Student: The target is thioredoxin from Helicobacter: MIENIDSKRFYEVIKQGCVVVDFSAPWCPDCRAIDPMLEVLAQEFAGKITIFKVSFDTQTHLKDELNIRKIPTLIFYKDGKEVGERLIEPHSIESIRSAFNTLL

The starting nanobody, numbered sequentially along its chain, is: EVQLVESGGGLVQPGRSLTLSCAASGFTSNIKMMGWYRQAPGKQRELVAAITPDGTDYADSVKGRFTISRDNAKNSIYLQMNSLRPEDTALYYCAIYAGPPGSYPGGDGEMYWGQGTQVTVSS

Modelled complex:
């Protein structure tokens, strides 16, 4: 199960390793559509990539700092640094898996 | 001009009921979500209830006790709060997530917030 985190924990968890952060909201249909894909990928990449979720609707300062304007948005971090391109409103597990492989 | 005006908060005893109202104006189209959030002292703001085109969503802690409803003619939403508990004490905010005309749900959007109405549940 993917942990939902606040802004304090967000800055802690991105510091080391390969981390993917899903900015979402519980009422968002597109977010719900990718949730099972992310659960599959969390298992597939266990030990290599850790996935976290951040509530876009309530983490206003973090959303603004990172300029998040659409949900779901996946942001990729490697050892504290945002890398690659963000995935904005992804629709297929294959597009997400490809970005996970690039993160490694 | 976007405006959200909450009303109906107050001090009530545990087990009692309140109805919160939110009048929304300046939203002509493209509303993706309307809902209620709450923030207790020292805690993060949390979702209480939301209405989207796909239905309603509730926080687990309020399921079966709270009911959100919408009056499209008045462009208003309501939160019926039954069986109130001290843990429900918080500042309650009306919220709307709205994007550009014709945008896909989950696309570009902004959260709009009211000023909040205080609900205090105390013996």
């Amino acid at each position: 199960m993917i942990e939902n985190i606040d802004s304090k924990r967000f800055y802690e968890v991105i510091k080391q390793g390969c981390v993917v952060v899903d900015f979402s909201a519980p009422w968002c249909p597109d977010c719900r559509a990718i949730d099972p894909m992310l659960e599959v990928l969390a298992q597939e990449f266990a030990g290599k990539i850790t996935i976290f979720k951040v509530s876009f609707d309530t983490q206003t300062h973090l959303k603004d700092e990172l300029n998040i304007r659409k949900i779901p948005t996946l942001i990729f971090y490697k050892d504290g640094k945002e890398v690659g391109e963000r995935l904005i409103e992804p629709h297929s597990i294959e597009s997400i898996r490809s970005a996970f492989n690039t993160l490694l | 001009e976007v405006q959200l005006v909450e009303s109906g908060g107050g001090l009530v005893q545990p087990g009692r009921s309140l109805t919160l109202s939110c009048a929304a104006s300046g939203f002509t189209s493209n509303i993706k979500m309307m809902g209620w959030y709450r923030q207790a002292p020292g805690k993060q703001r949390e979702l209480v209830a939301a209405i989207t085109p796909d239905g309603t969503d509730y926080a687990d802690s309020v399921k079966g006790r709270f009911t959100i409803s919408r009056d499209n003619a008045k462009n208003s939403i309501y939160l019926q709060m039954n069986s109130l508990r001290p843990e429900d004490t918080a500042l309650y905010y009306c919220a709307i997530y709205a994007g550009p005309p014709g945008s896909y749900p989950g696309g570009d959007g902004e959260m709009y917030w009211g000023q909040g109405t205080q609900v205090t549940v105390s013996s």

Tutor: All structures and binding effects here are model predictions, so experiments might show something different.

Student: The first candidate carries D57Y in the binder's CDR2, where the aspartate forms a salt bridge with target R32. What happens?

Tutor: Predicted affinity rises, and this becomes the template, the best design so far and the base for further mutations. Y57 gives up the salt bridge and rests against target P26, while binder G109 gains a backbone-to-backbone hydrogen bond with target R69. An aromatic ring against proline may be worth more here than the charge pair.

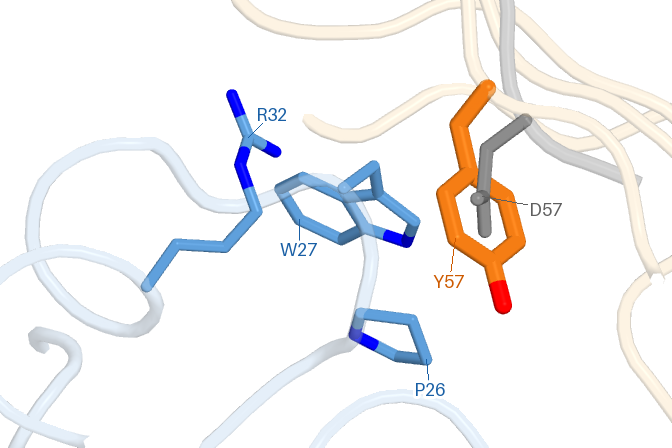
Binder D57Y, with the old side chain in gray, the new one in orange, and target P26, W27 and R32 in blue. Each close-up shows one of several predicted models, with close polar atoms joined by dashes; the text goes by what most predictions agree on, which may be fewer bonds.

Student: Binder M33, in CDR1, lies against target W27. What does M33W do?

Tutor: It ranks far worse. The prediction cannot place this nanobody reliably on the target, so there are no new contacts to interpret. Perhaps a rigid indole cannot fit where flexible methionine does.

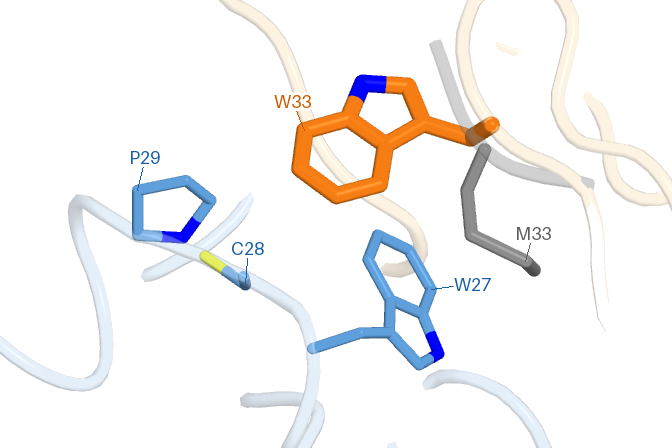
M33W laid onto the template's pose, with target W27, C28 and P29.

Student: In CDR3, binder Y97 contacts target W27 and F56. How about Y97F?

Tutor: Predicted affinity falls. F97 touches the same residues, but the binder shifts and its G109 loses the backbone bond to target R69. The hydroxyl, through its bulk or polarity, may help position the loop.

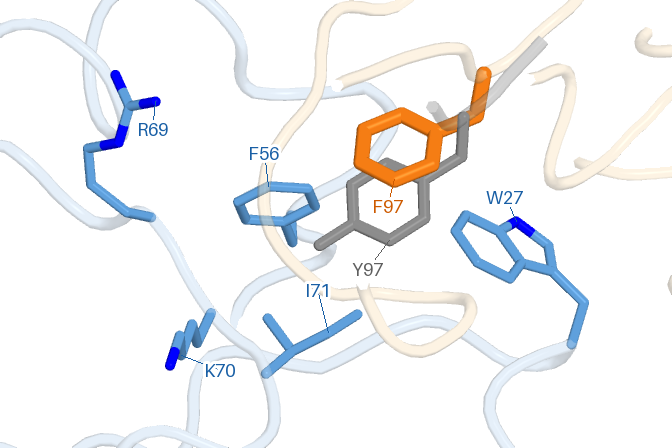
Y97F with target W27, F56, R69, K70 and I71.

Student: What about D54S, at a CDR2 aspartate that sits against target P29?

Tutor: That mutation is predicted to be harmful. Serine only grazes P29, and the bond between binder G109 and target R69 disappears. The shorter side chain probably gives this contact too little support.

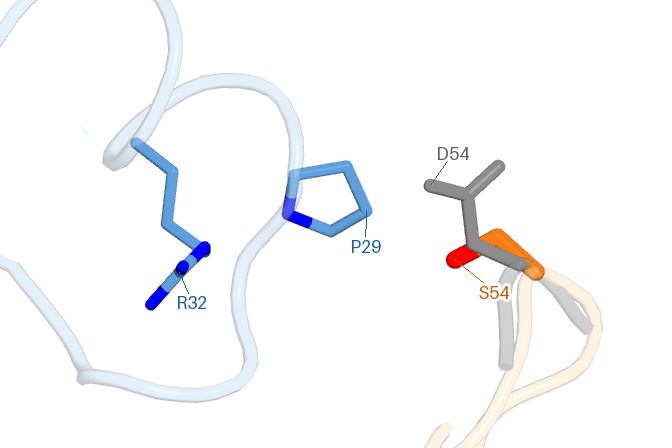
D54S with target P29 and R32.

Student: G109 in CDR3 bonds to target R69 through the two backbones. How does G109I fare?

Tutor: It ranks worse. I109 loses that bond and hardly reaches R69, although the backbone of binder G106 gains a hydrogen bond to target K70. Isoleucine branches close to the main chain, which may hinder the pairing with R69.

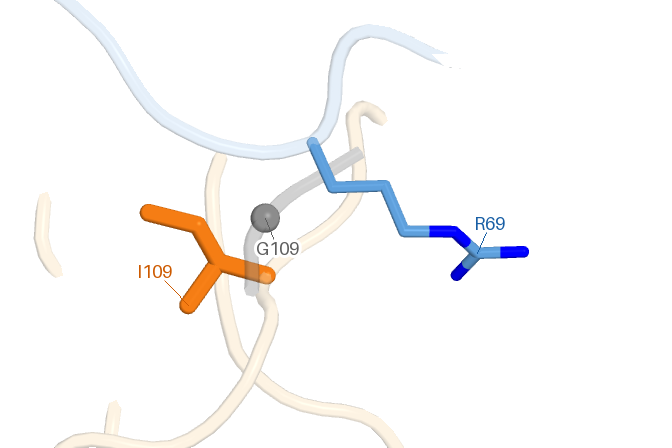
G109I with target R69.

Student: And G109Q, replacing the same glycine that pairs with target R69?

Tutor: This candidate ranks better and becomes the template. Q109 keeps the backbone bond. Elsewhere, binder Y97 gains a hydrogen bond to the backbone of target I71, the binder's G106 backbone bonds to target K70, and binder M111 meets target F56. Glutamine may steady CDR3 in a shape that brings its neighbors closer to the target.

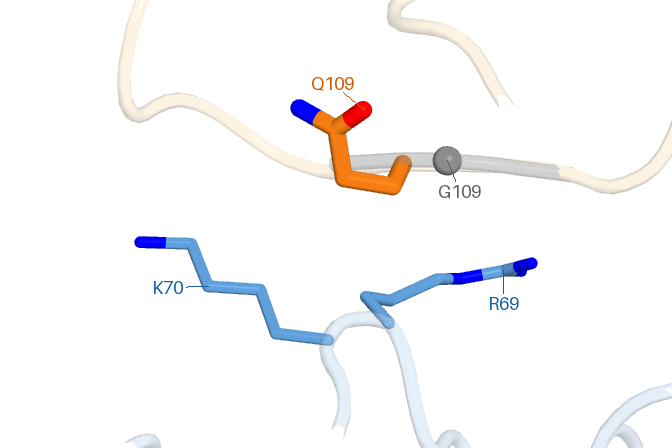
G109Q with target R69 and K70.

Student: With binder Q109 now holding that bond to target R69, what does Q109Y give?

Tutor: A fall in predicted affinity. Tyrosine preserves the bond and adds contact with target K70, so the contacts do not explain the result.

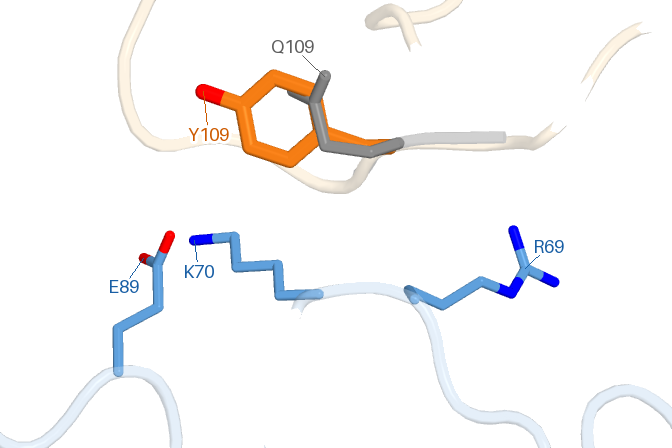
Q109Y with target R69, K70 and E89.

Student: The backbone of G106, also in CDR3, bonds to target K70. What follows from G106P?

Tutor: It is predicted to be harmful. The bond is gone, and proline only brushes K70. The cost may come less from that bond than from proline's ring restricting the shape of the loop.

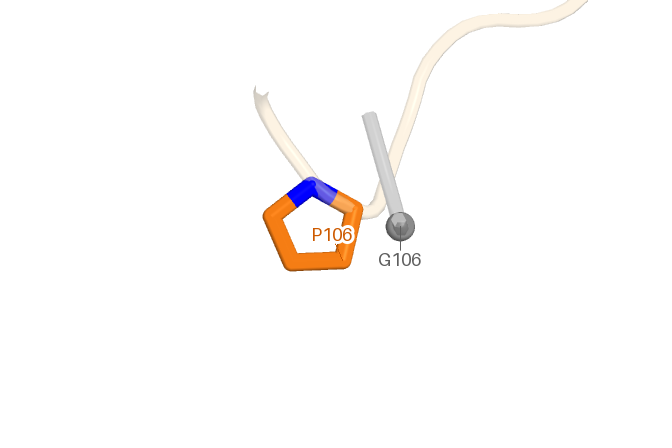
A close-up of G106P in the binder.

Student: Binder Y97 now touches target W27, F56 and I71 and bonds to the I71 backbone. How does Y97M compare?

Tutor: Methionine ranks worse. It reaches the same residues but makes no hydrogen bond. A thin, flexible chain probably fills this space less well than a broad ring.

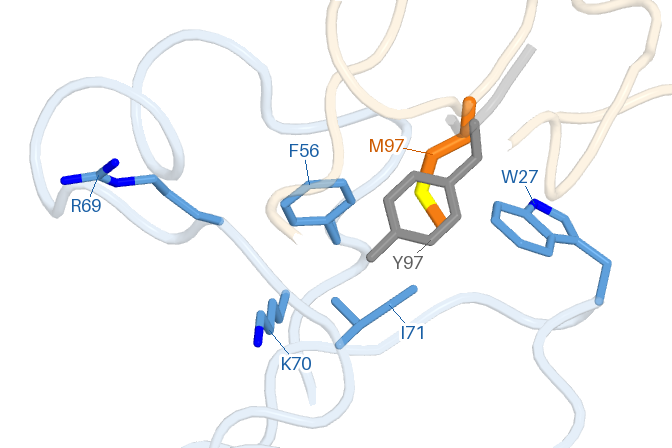
Y97M with target W27, F56, R69, K70 and I71.

Student: Q109D puts an acid at the binder position that pairs with the backbone of target R69. What is the effect?

Tutor: Predicted affinity falls sharply. D109 loses the backbone bond and scarcely contacts R69, and binder Y97 loses its bond to target I71. Despite the nearby arginine, no salt bridge forms. A charge held so close to the main chain may favor a different loop shape.

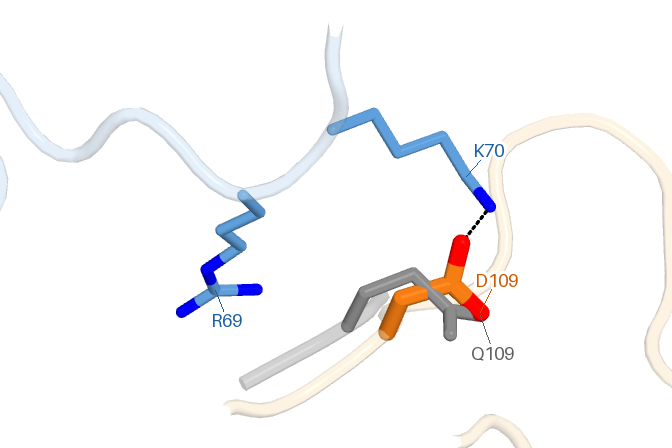
Q109D with target R69 and K70.

Student: In CDR2, binder T52 leans on target W27. What about T52D?

Tutor: That candidate ranks far worse. Aspartate makes only glancing contact with target W27 and P29. It lacks threonine's methyl group, and shielding a charge from water beside the indole is likely to be costly.

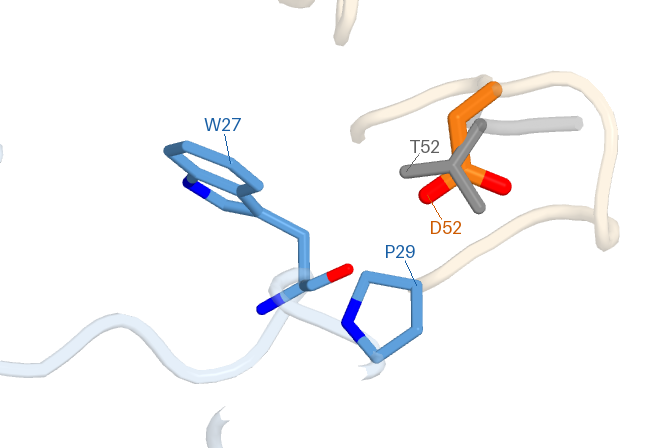
T52D with target W27 and P29.

Student: D108 in CDR3 lies against target R69. How does D108Q do?

Tutor: Predicted affinity falls. Glutamine still contacts R69, but the hydrogen bond from binder Y97 to target I71 is lost. Aspartate's charge may suit the basic target pair R69 and K70, or its shorter length may suit the loop.

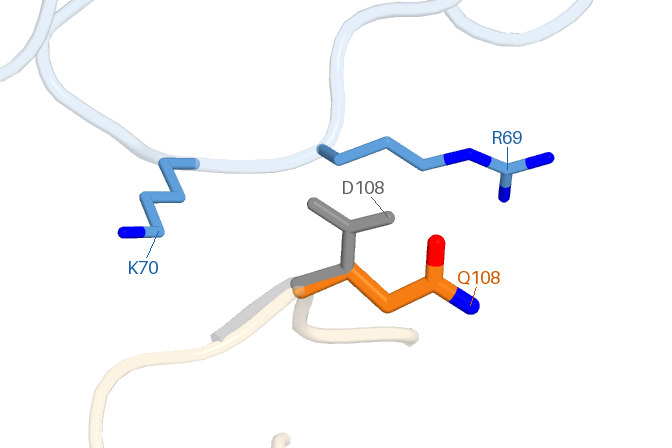
D108Q with target R69 and K70.

Student: Y97W replaces the binder tyrosine that contacts target W27, F56 and I71 and bonds to the I71 backbone. Where does it rank?

Tutor: Better, so it becomes the template. W97 lacks that hydrogen bond but spreads across target W27, F56, R69, K70 and I71, and binder framework residue W113 now meets target T60. The larger ring seems to more than repay the lost bond by linking the target's aromatic patch to its R69 loop.

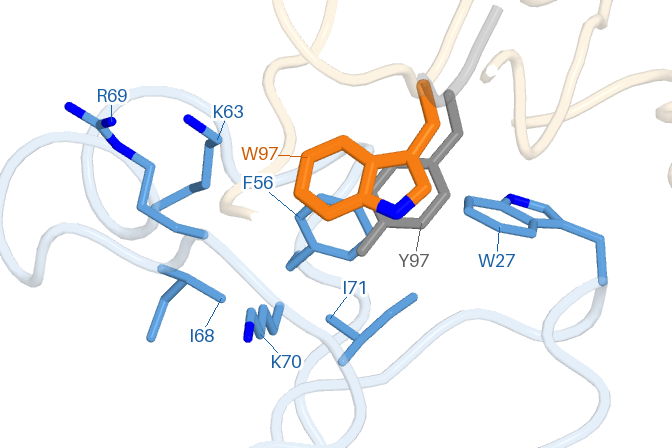
Y97W with target W27, F56, K63, I68, R69, K70 and I71.

Student: Binder A50, in CDR2, also touches target W27. What happens with A50Y?

Tutor: It is predicted to be very harmful. Y50 contacts W27 and adds a hydrogen bond to the backbone of target P26. However, binder L47 and T52 come away from W27, and binder D54 from target P29. The large ring probably props the surfaces apart.

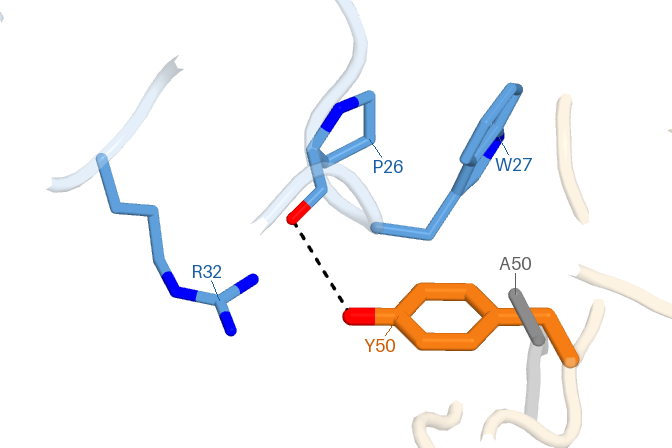
A50Y with target P26, W27 and R32.

Student: What does G106A do to the binder, given that the glycine's backbone bonds to target K70?

Tutor: It is predicted to be harmless, ranking about the same, and the template keeps glycine. A106 loses the bond and only skims K70, while binder W97 loses contact with target I71. Both contacts therefore look dispensable here, which fits the idea that proline's problem is its rigidity.

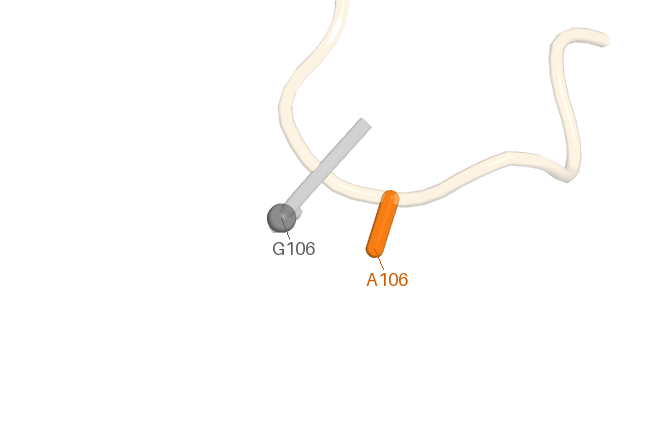
A close-up of G106A in the binder.

Student: Binder W97 spans target W27, F56, R69, K70 and I71. How about W97L?

Tutor: Predicted affinity falls steeply. Of those partners, leucine retains only W27. Binder M111 also leaves target F56, and binder W113 leaves target T60. A new hydrogen bond from binder Q109 to the target's I71 backbone does not compensate. Leucine appears too small to bridge this site.

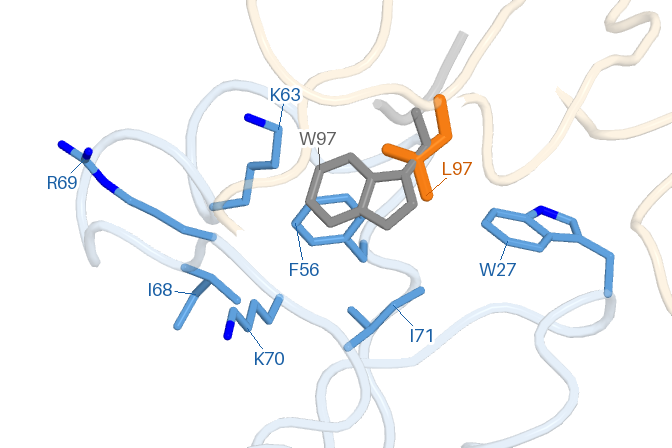
W97L with target W27, F56, K63, I68, R69, K70 and I71.

Student: G107 in CDR3 has only faint contact with target K70. What does G107E change?

Tutor: Predicted affinity is essentially unchanged, and the template stays. Glutamate remains at the fringe of K70 with no salt bridge, and binder W97 loses contact with target I71. The new side chain may simply face the solvent.

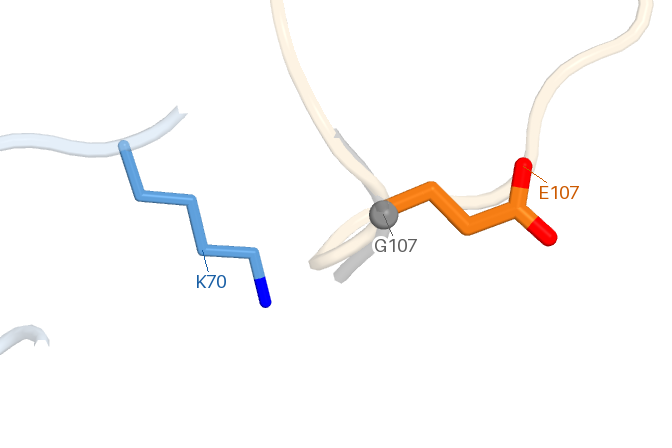
G107E with target K70.

Student: Which design is best overall?

Tutor: The one combining D57Y, G109Q and Y97W. It ranks far better than the start, and its interface is predicted with confidence. Its sequence is: EVQLVESGGGLVQPGRSLTLSCAASGFTSNIKMMGWYRQAPGKQRELVAAITPDGTYYADSVKGRFTISRDNAKNSIYLQMNSLRPEDTALYYCAIWAGPPGSYPGGDQEMYWGQGTQVTVSS

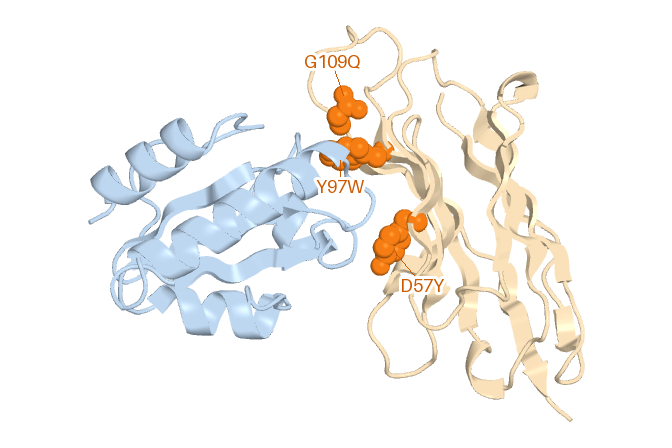
The final complex, with the target in pale blue, the binder in pale orange, and the side chains from D57Y, Y97W and G109Q as orange spheres.

Student: What does this target want from a binder?

Tutor: The predictions favor a close, largely nonpolar fit around target W27, supplied by binder M33, L47, A50, T52, Y57 and W97. Position 97 does best with a broad aromatic side chain that also reaches target F56 and the loop from R69 to I71. Tyrosine at binder 57 suits target P26, and aspartate at binder 54 is preferred to serine beside target P29.

Along the target's R69 loop, the predictions favor backbone pairing from glutamine at binder 109, with acidic neighbors: D108 rests against R69, and E110 forms a salt bridge with it. The framework contributes modelled contacts too, though no mutation tests them. Binder Y37 hydrogen-bonds to target W27 and D57, binder Q44 to target D6 and Q59, and binder W113 touches target T60.

On the binder, the predictions disfavor bulky rings at 33 and 50, aspartate at 52 or 109, isoleucine or tyrosine at 109, smaller side chains at 97, and proline at 106. They favor preserving the fit around target W27 and the R69 loop over adding a hydrogen bond at the expense of that packing.